The binder, a nanobody, covered a largely helical surface on a C-type cytochrome from Campylobacterota, where aromatic side chains lay among polar and charged ones. All structures and binding effects described here came from computation rather than experiment.

Target sequence (possibly one domain of the protein): MVLAQSSFITQMEYSSLLYKNPRGIGCNKCHGDKGEGKLIAKYKETKKVKDGEKYIVIKLKKELRAPAIDKLSYAEFYKALNTNIQGMPKYYLTEKEIKALFFYLQQINMEK

Starting binder: QVQLQESGGGLVQPGGSLRLSCAASGSVKSIDFMGWYRQPPGKQREWVATIFSDGDTFYADSVKGRFAISRDNAKNTVYLQMNDLKPEDTAVYYCNALYRSGSSWGQGTQVTVSS

In silico complex, binder last:
């Protein structure tokens, strides 16, 4: 009951909770607690490459990284959330919710 | 760069009203949002209110219903109407603007609520 909860919490608390649970996996799980970006996963890919009449197996180490989002303009932030981006969950957020997320990121990064 | 100039602070009795102004100049088209913060004596700076370029507003719970943020786009000026002022509203009030390449702060205006 997101709408019912907004009357009992501060704007900062609401925006923080939305960042951590925007009706889906939290933004912080991939982008970090302050939107700084972070390494999400390390994995190995296996390739078969031909070596004469035989195949050999090569193991490649790969990393999946989410970019920093703490320095986007509002326009860039809004577009990213309303565009299908490979590897990022699709969220169905109102414009007010997108503003709350952007506001939160700016507030927590001003305290440096 | 955006330059901000606050005005409108002063001494007022509890229950009174003040209207703060924040005039923006320079690269004003790049501003994503503007807002008001305050620093009470001996305390950390705290957020008060924010207004986006399209007029949407957010308020801290401590001022909701008593303060109103508004803007005049023609003058590049943001206002904070403060009603039903209380002694705990005593602080230096700062205007802030956030834009693509950074943020700007005003120098602050003192609001003192005292009987």
């Amino acid at each position: 009951m997101v709408l019912a909860q907004s009357s009992f919490i501060t704007q900062m608390e609401y925006s923080s909770l939305l960042y951590k649970n925007p009706r889906g996996i939290g933004c912080n799980k991939c982008h970090g607690d302050k939107g700084e970006g972070k390494l999400i996963a390390k994995y190995k890919e296996t390739k078969k490459v031909k070596d004469g009449e035989k195949y050999i197996v090569i193991k490649l180490k790969k990393e999946l990284r989410a970019p920093a989002i703490d320095k986007l303009s509002y326009a860039e932030f809004y577009k990213a959330l309303n565009t299908n981006i490979q590897g990022m969950p699709k969220y169905y957020l109102t414009e007010k919710e997108i503003k709350a997320l952007f506001f939160y990121l700016q507030q927590i990064n001003m305290e440096k | 760069q955006v330059q901000l100039q606050e005005s409108g602070g002063g001494l007022v009795q509890p229950g009174g009203s003040l209207r703060l102004s924040c005039a923006a100049s320079g690269s004003v088209k790049s501003i994503d949002f503007m807002g008001w913060y305050r620093q009470p004596p001996g305390k950390q700076r705290e957020w008060v209110a924010t207004i986006f370029s399209d007029g949407d507003t957010f308020y801290a719970d401590s001022v909701k219903g008593r303060f109103a943020i508004s803007r005049d786009n023609a003058k590049n000026t943001v206002y904070l109407q403060m009603n039903d002022l209380k002694p705990e509203d005593t602080a230096v009030y700062y205007c802030n603007a956030l834009y693509r390449s950074g943020s700007s702060w005003g120098q602050g205006t003192q609001v003192t609520v005292s009987s």

Residues are numbered sequentially along each chain, not by an antibody scheme. At the start, the binder's CDR loops lay against target Y74, K99, F102, F103 and Q106, while its framework reached target T10, Q11 and Q107. Every mutation was made in the binder, on the best design so far, called the template.

## Design 1: CDR2 and CDR3

The F52→Y, D54→Y and S103→G form of the binder was predicted to grip the target less tightly. F52 had rested on target Y74, K99 and F102, D54 had formed a salt bridge with target K99, and S103 had grazed target M110. The variant could not be placed reliably. Losing the charge pair may have hurt, but no mutation was isolated.

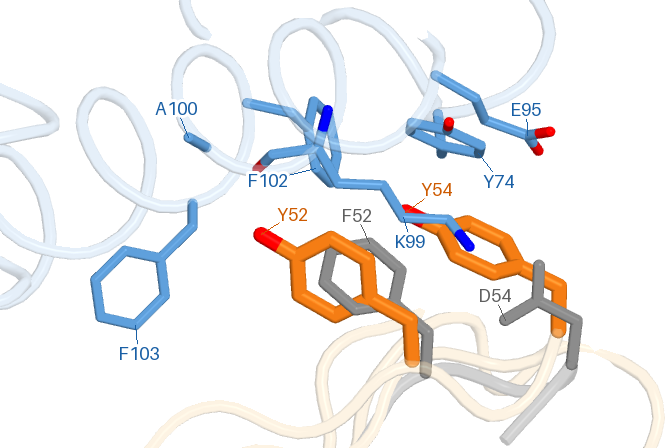
F52→Y and D54→Y overlaid on the template's pose near target Y74, E95, K99 and F102, with old side chains gray, new ones orange and target residues blue. Here and below, any dashes link polar atoms that lie close in one sampled model; the text goes by what most predictions agree on, which may be fewer bonds.

## Design 2: CDR1 and CDR3

Modeled next were F33→Q, R100→F and S103→I, which appeared to impair binding. No dependable binding mode emerged. The mutations removed both an aromatic ring lying against target F102 and Q106 and the arginine paired with target E76, and either loss could have contributed.

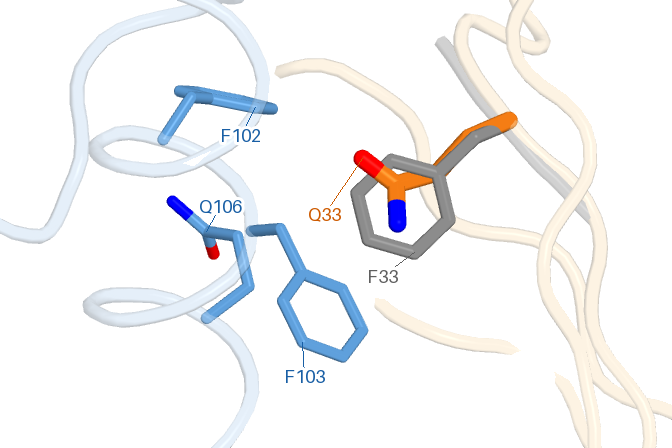
F33→Q laid onto the template's pose beside target F102, F103 and Q106.

## Design 3: positions 52, 57 and 96

The binder was changed by F52→V, T57→S and N96→R, and weaker predicted binding followed. T57 and N96 had only brushed target K96 and M110, respectively, whereas F52 had been well engaged. Valine plausibly lacked the ring's reach, though the variant's position was too uncertain to confirm this.

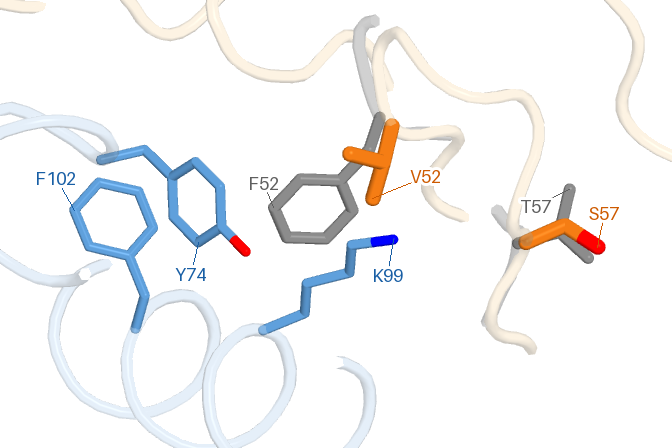
F52→V and T57→S with target Y74, K99 and F102.

## Design 4: position 32

The D32→S form was predicted to hold the target less tightly. In CDR1, D32 had leaned on target Y74 and hydrogen-bonded to its backbone. This mutation alone left the complex without a trustworthy arrangement, suggesting that the shorter, uncharged serine could not replace that anchor.

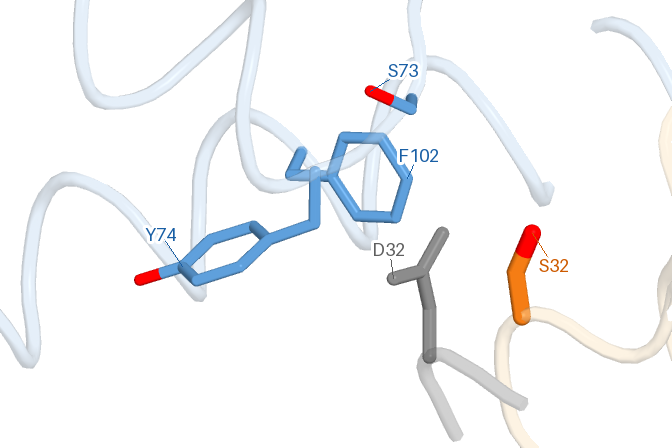
D32→S beside target S73, Y74 and F102.

## Design 5: positions 53 and 101

Modeling S53→T with S101→G pointed to greatly enhanced binding. Neither serine had touched the target consistently, nor did T53, and G101 merely skimmed target K71. Elsewhere, binder F33 gained packing on target F103, and R100 on target E76. The mutations may have acted through loop shape, since their own contacts did not explain the gain. Both entered the template.

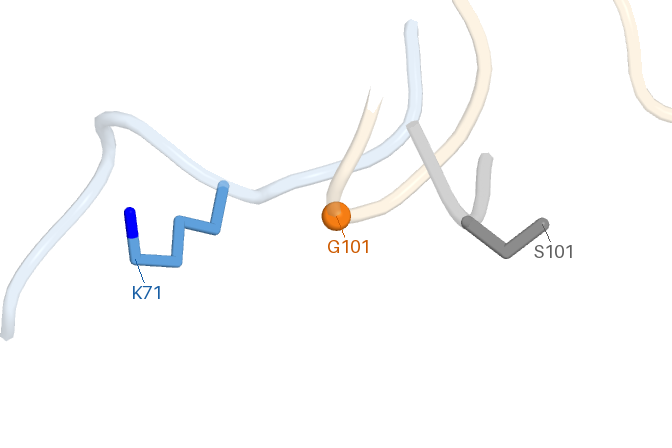
S101→G near target K71.

## Design 6: the CDR3 loop

After R100→H and G101→D, predicted binding declined. Histidine kept the contact with target S73 but lost arginine's packing and salt bridge with target E76, as might be expected of a shorter, mostly neutral side chain. D101 found no lasting partner, and binder D61 came off target T10. Making the loop more negative near E76 may have been unfavorable.

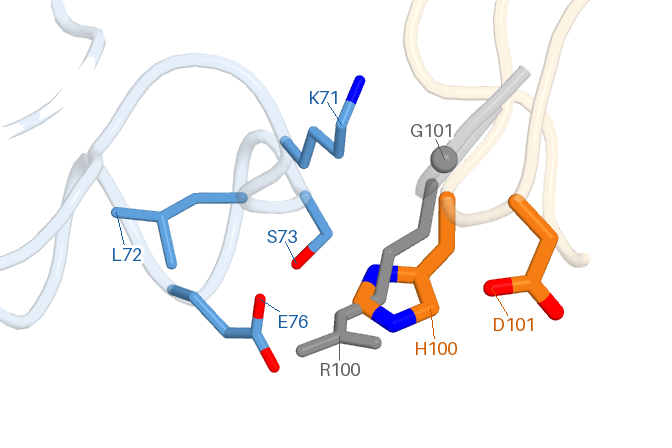
R100→H and G101→D with target K71, L72, S73 and E76.

## Design 7: CDR1 and CDR2

The F33→Y, D54→Y and Y59→I form was predicted to grip far less tightly. F33 had lain against target F102, F103 and Q106, and Y59 had just reached target Q11. As in design 1, D54's salt bridge to target K99 was removed and no reliable placement remained. That made D54→Y a suspect, even though it removed a like charge near target E95.

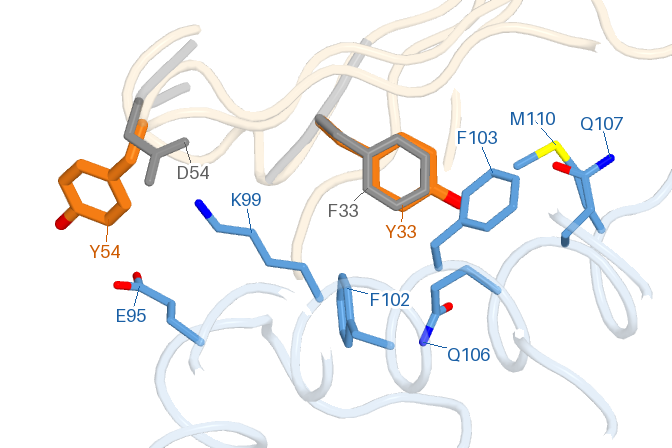
F33→Y and D54→Y overlaid on the template's pose near target E95, K99, F102, F103 and Q106.

## Design 8: positions 52 and 98

Here the model carried F52→M and L98→I, and binding appeared severely impaired. Both original residues had pressed on target F102, with L98 also meeting target Q106. The replacements were still hydrophobic, yet the binder could not be positioned with confidence, hinting that shape mattered at one or both sites.

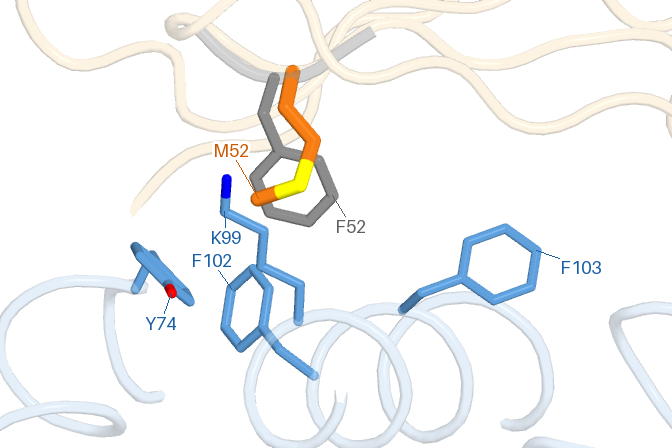
F52→M beside target Y74, K99, F102 and F103.

## Design 9: position 103

The binder received S103→F, and predicted binding improved. Serine had made no persistent contact in the template, whereas the new CDR3 ring packed on target Q106 and M110, and binder F52 picked up target F103. Covering the nonpolar methionine apparently outweighed the loss of R100's contacts with target S73 and E76, salt bridge included. The mutation was carried forward.

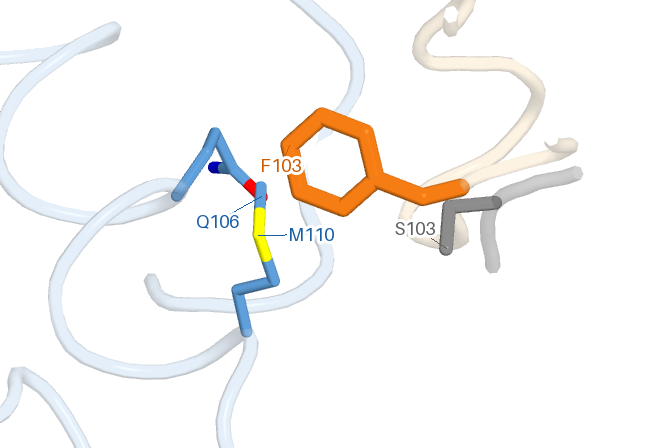
S103→F with target Q106 and M110.

## Design 10: position 96

The N96→V form was expected to bind less tightly. Asparagine's light touch on target M110 disappeared, while binder R100 regained its salt bridge with target E76. These contacts offered no clear explanation for the decline.

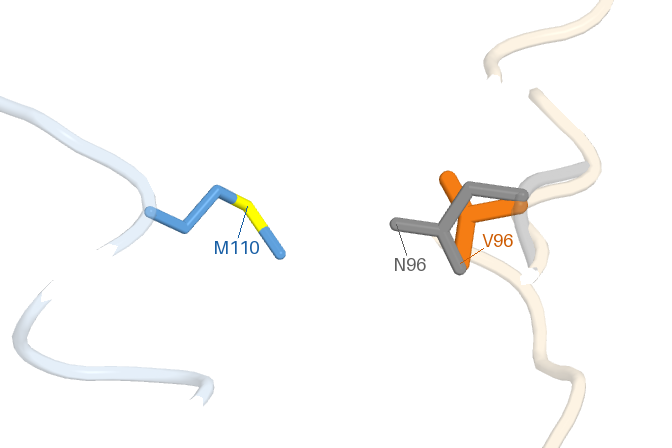
N96→V near target M110.

## Design 11: all three CDRs

Modeled together, F33→Y, F58→L and G102→R appeared to enhance binding. Y33 retained the packing on target F102, F103 and Q106. L58 kept target Q11 and traded target K96, K99 and A100 for target F103, a suitable partner for an aliphatic side chain. R102, like the glycine before it, had no regular contact.

Binder R100 recovered its salt bridge with target E76, while F52 left target F102 and F103. No single mutation could be credited, and all three joined the template. F33→Y was thus acceptable here, despite its part in design 7.

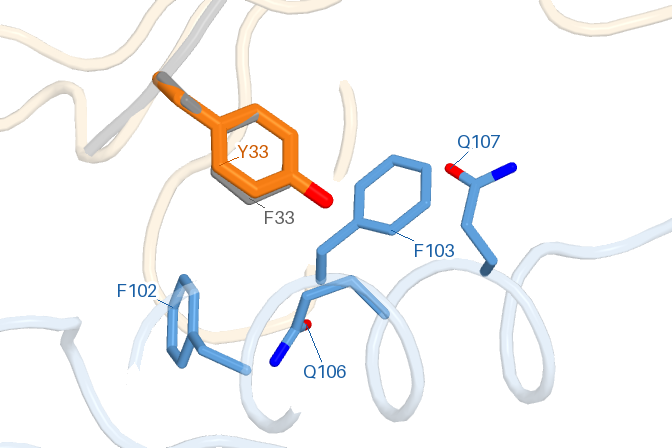
F33→Y with target F102, F103, Q106 and Q107.

## Design 12: position 98

The binder was changed by L98→F, with a resulting drop in predicted binding. The ring met target F102 and Q106 just as leucine had. However, binder F52 lost target Y74, L58 lost target Q11, and R100 lost its salt bridge with target E76. The extra bulk probably shifted the binder off these outlying contacts.

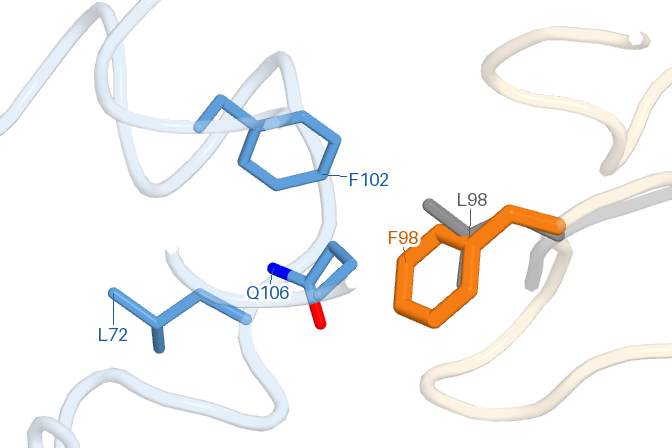
L98→F beside target L72, F102 and Q106.

## Design 13: positions 58, 59 and 103

The L58→T, Y59→R and F103→Y form was predicted to have a much weaker grip. L58 had packed on target Q11 and F103, Y59 had brushed target Q11, and binder F103 had covered target Q106 and M110. Each replacement was more polar, which may have suited these contacts poorly, but the model gave no credible geometry to check.

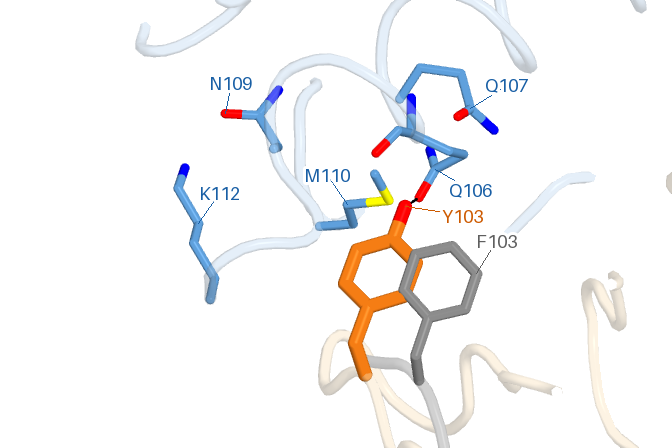
Binder F103→Y near target Q106, Q107, N109, M110 and K112.

## Design 14: CDR2

With F52→M and L58→G modeled, binding appeared heavily impaired, and the complex was poorly defined. Methionine replaced the ring lying on target Y74 and K99, and glycine left no side chain to meet target Q11 and F103. Both mutations probably weakened CDR2 packing, in unknown shares.

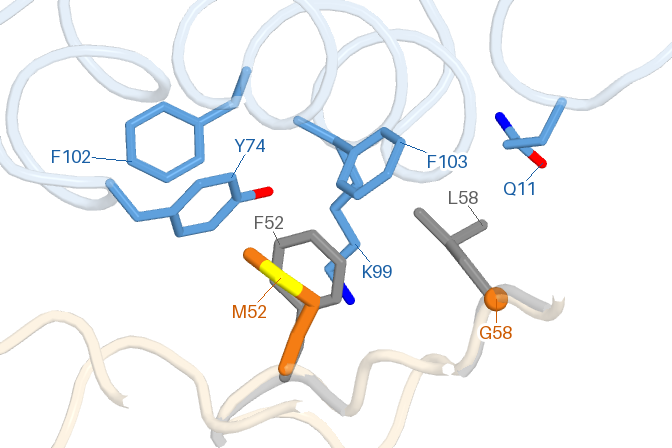
F52→M and L58→G laid onto the template's pose with target Q11, Y74, K99, F102 and F103.

## Design 15: position 52

The binder took F52→D alone, and a large loss of predicted binding followed. Although target K99 offered an opposite charge, no convincing complex formed. The site seemed to need a broad nonpolar face against target Y74 and the lysine's hydrocarbon chain. The earlier designs with valine, methionine or even tyrosine here were consistent with a specific preference for phenylalanine.

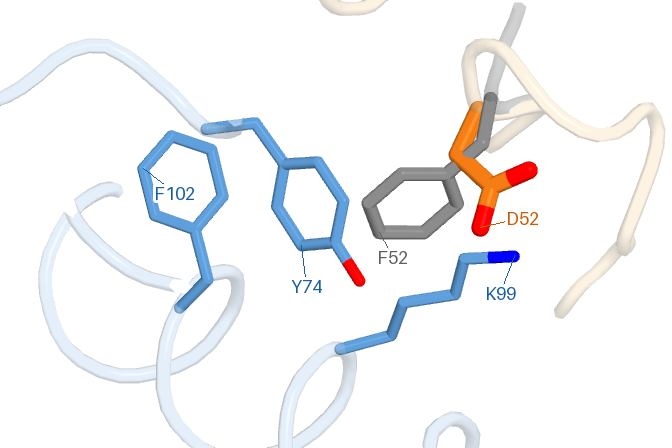
F52→D overlaid on the template's pose beside target Y74, K99 and F102.

## Design 16: the base of CDR3

The N96→Y and L98→F form was predicted to grip far less tightly. Y96 only grazed target F103, Q107 and M110, while F98 stayed on target F102 and Q106. Binder Y33 gained a hydrogen bond to target Q107, but the contacts lost in design 12 vanished again. The decline was larger than with L98→F alone, suggesting that the second ring added crowding.

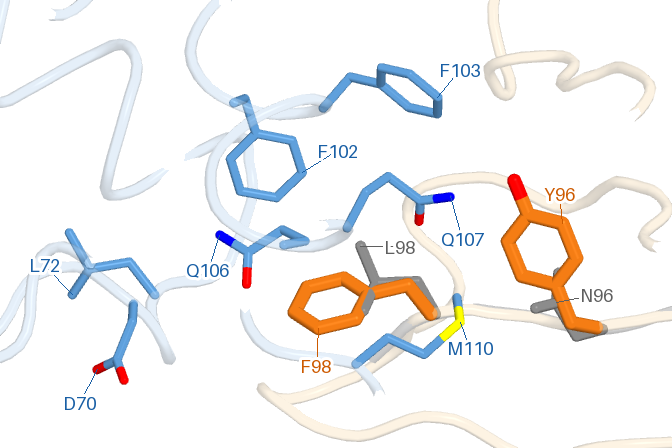
L98→F and N96→Y among target L72, F102, F103, Q106, Q107 and M110.

## Design 17: position 98 again

In this model L98→V appeared to leave binding essentially unaffected. Valine kept target Q106 but no longer reached target F102. Neighboring binder residues may have compensated: Y99 settled on target S73, R100 met target L72, and the G101 backbone hydrogen-bonded to target Q106. The template kept leucine.

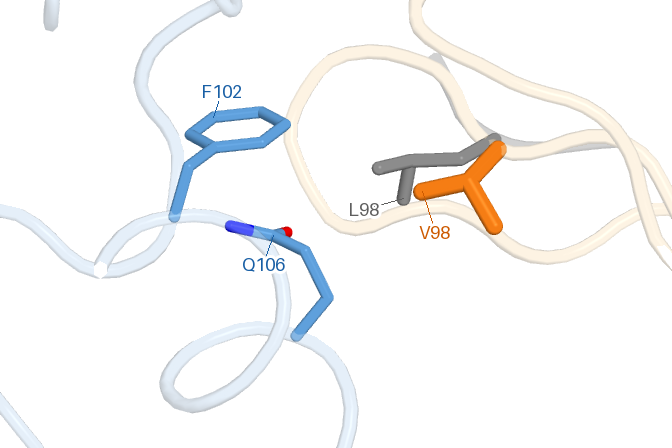
L98→V with target F102 and Q106.

## Design 18: positions 56 and 103

The binder was changed by D56→T and F103→N, and predicted binding weakened. T56 still packed on target K99, but a hydrogen bond replaced the salt bridge. N103 lost target Q106 and made only a glancing contact with target M110. Binder F52 regained target F102, apparently too little to offset the reduced charge pairing and nonpolar cover.

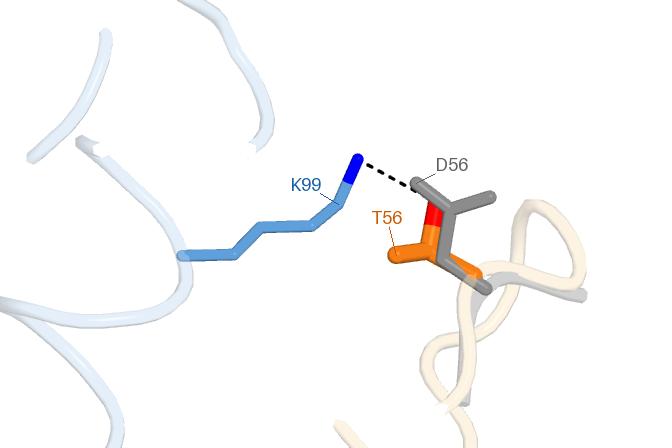
D56→T beside target K99.

## The best design and the target's preferences

Design 11 was the best overall, carrying F33→Y, S53→T, F58→L, S101→G, G102→R and S103→F. It was predicted to bind far better than the starting nanobody, with a confidently modeled interface.

Final binder: QVQLQESGGGLVQPGGSLRLSCAASGSVKSIDYMGWYRQPPGKQREWVATIFTDGDTLYADSVKGRFAISRDNAKNTVYLQMNDLKPEDTAVYYCNALYRGRFSWGQGTQVTVSS

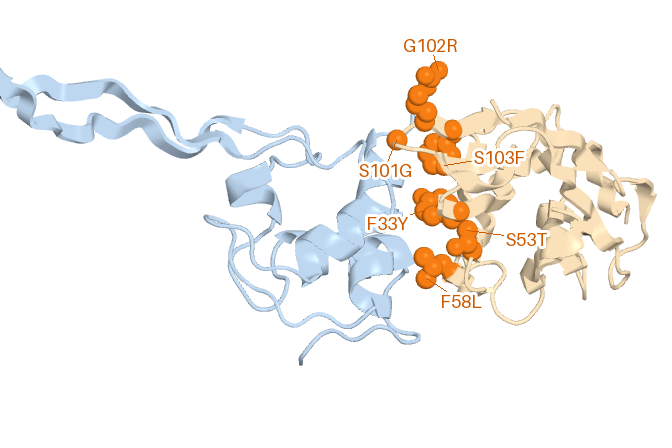
The final complex, with the target pale blue, the binder pale orange and side chains that differ from the start shown as orange spheres.

The predictions favored nonpolar cover along the target's helical face. On the binder, this meant an aromatic at 33 against target F102, F103 and Q106, phenylalanine at 52 against target Y74 and K99, and phenylalanine at 103 against target Q106 and M110. Leucine suited position 58, and leucine or valine suited 98. Framework Y37, W47 and W105 extended the interface over target Q107, Q11 and M110, but were never varied.

Around this core, the models favored binder D32 at the backbone of target Y74, and D54 and D56 beside target K99, although those two were only changed in combinations. R100 paired with target E76, a useful-looking but dispensable salt bridge. T53 and G101 were favored as a pair despite little direct contact.

The predictions argued against serine at binder position 32, replacing F52 or N96, and a bulky ring at 98. With less certainty, they also disfavored removing the acids facing target K99 or putting polar side chains at binder positions 58 and 103.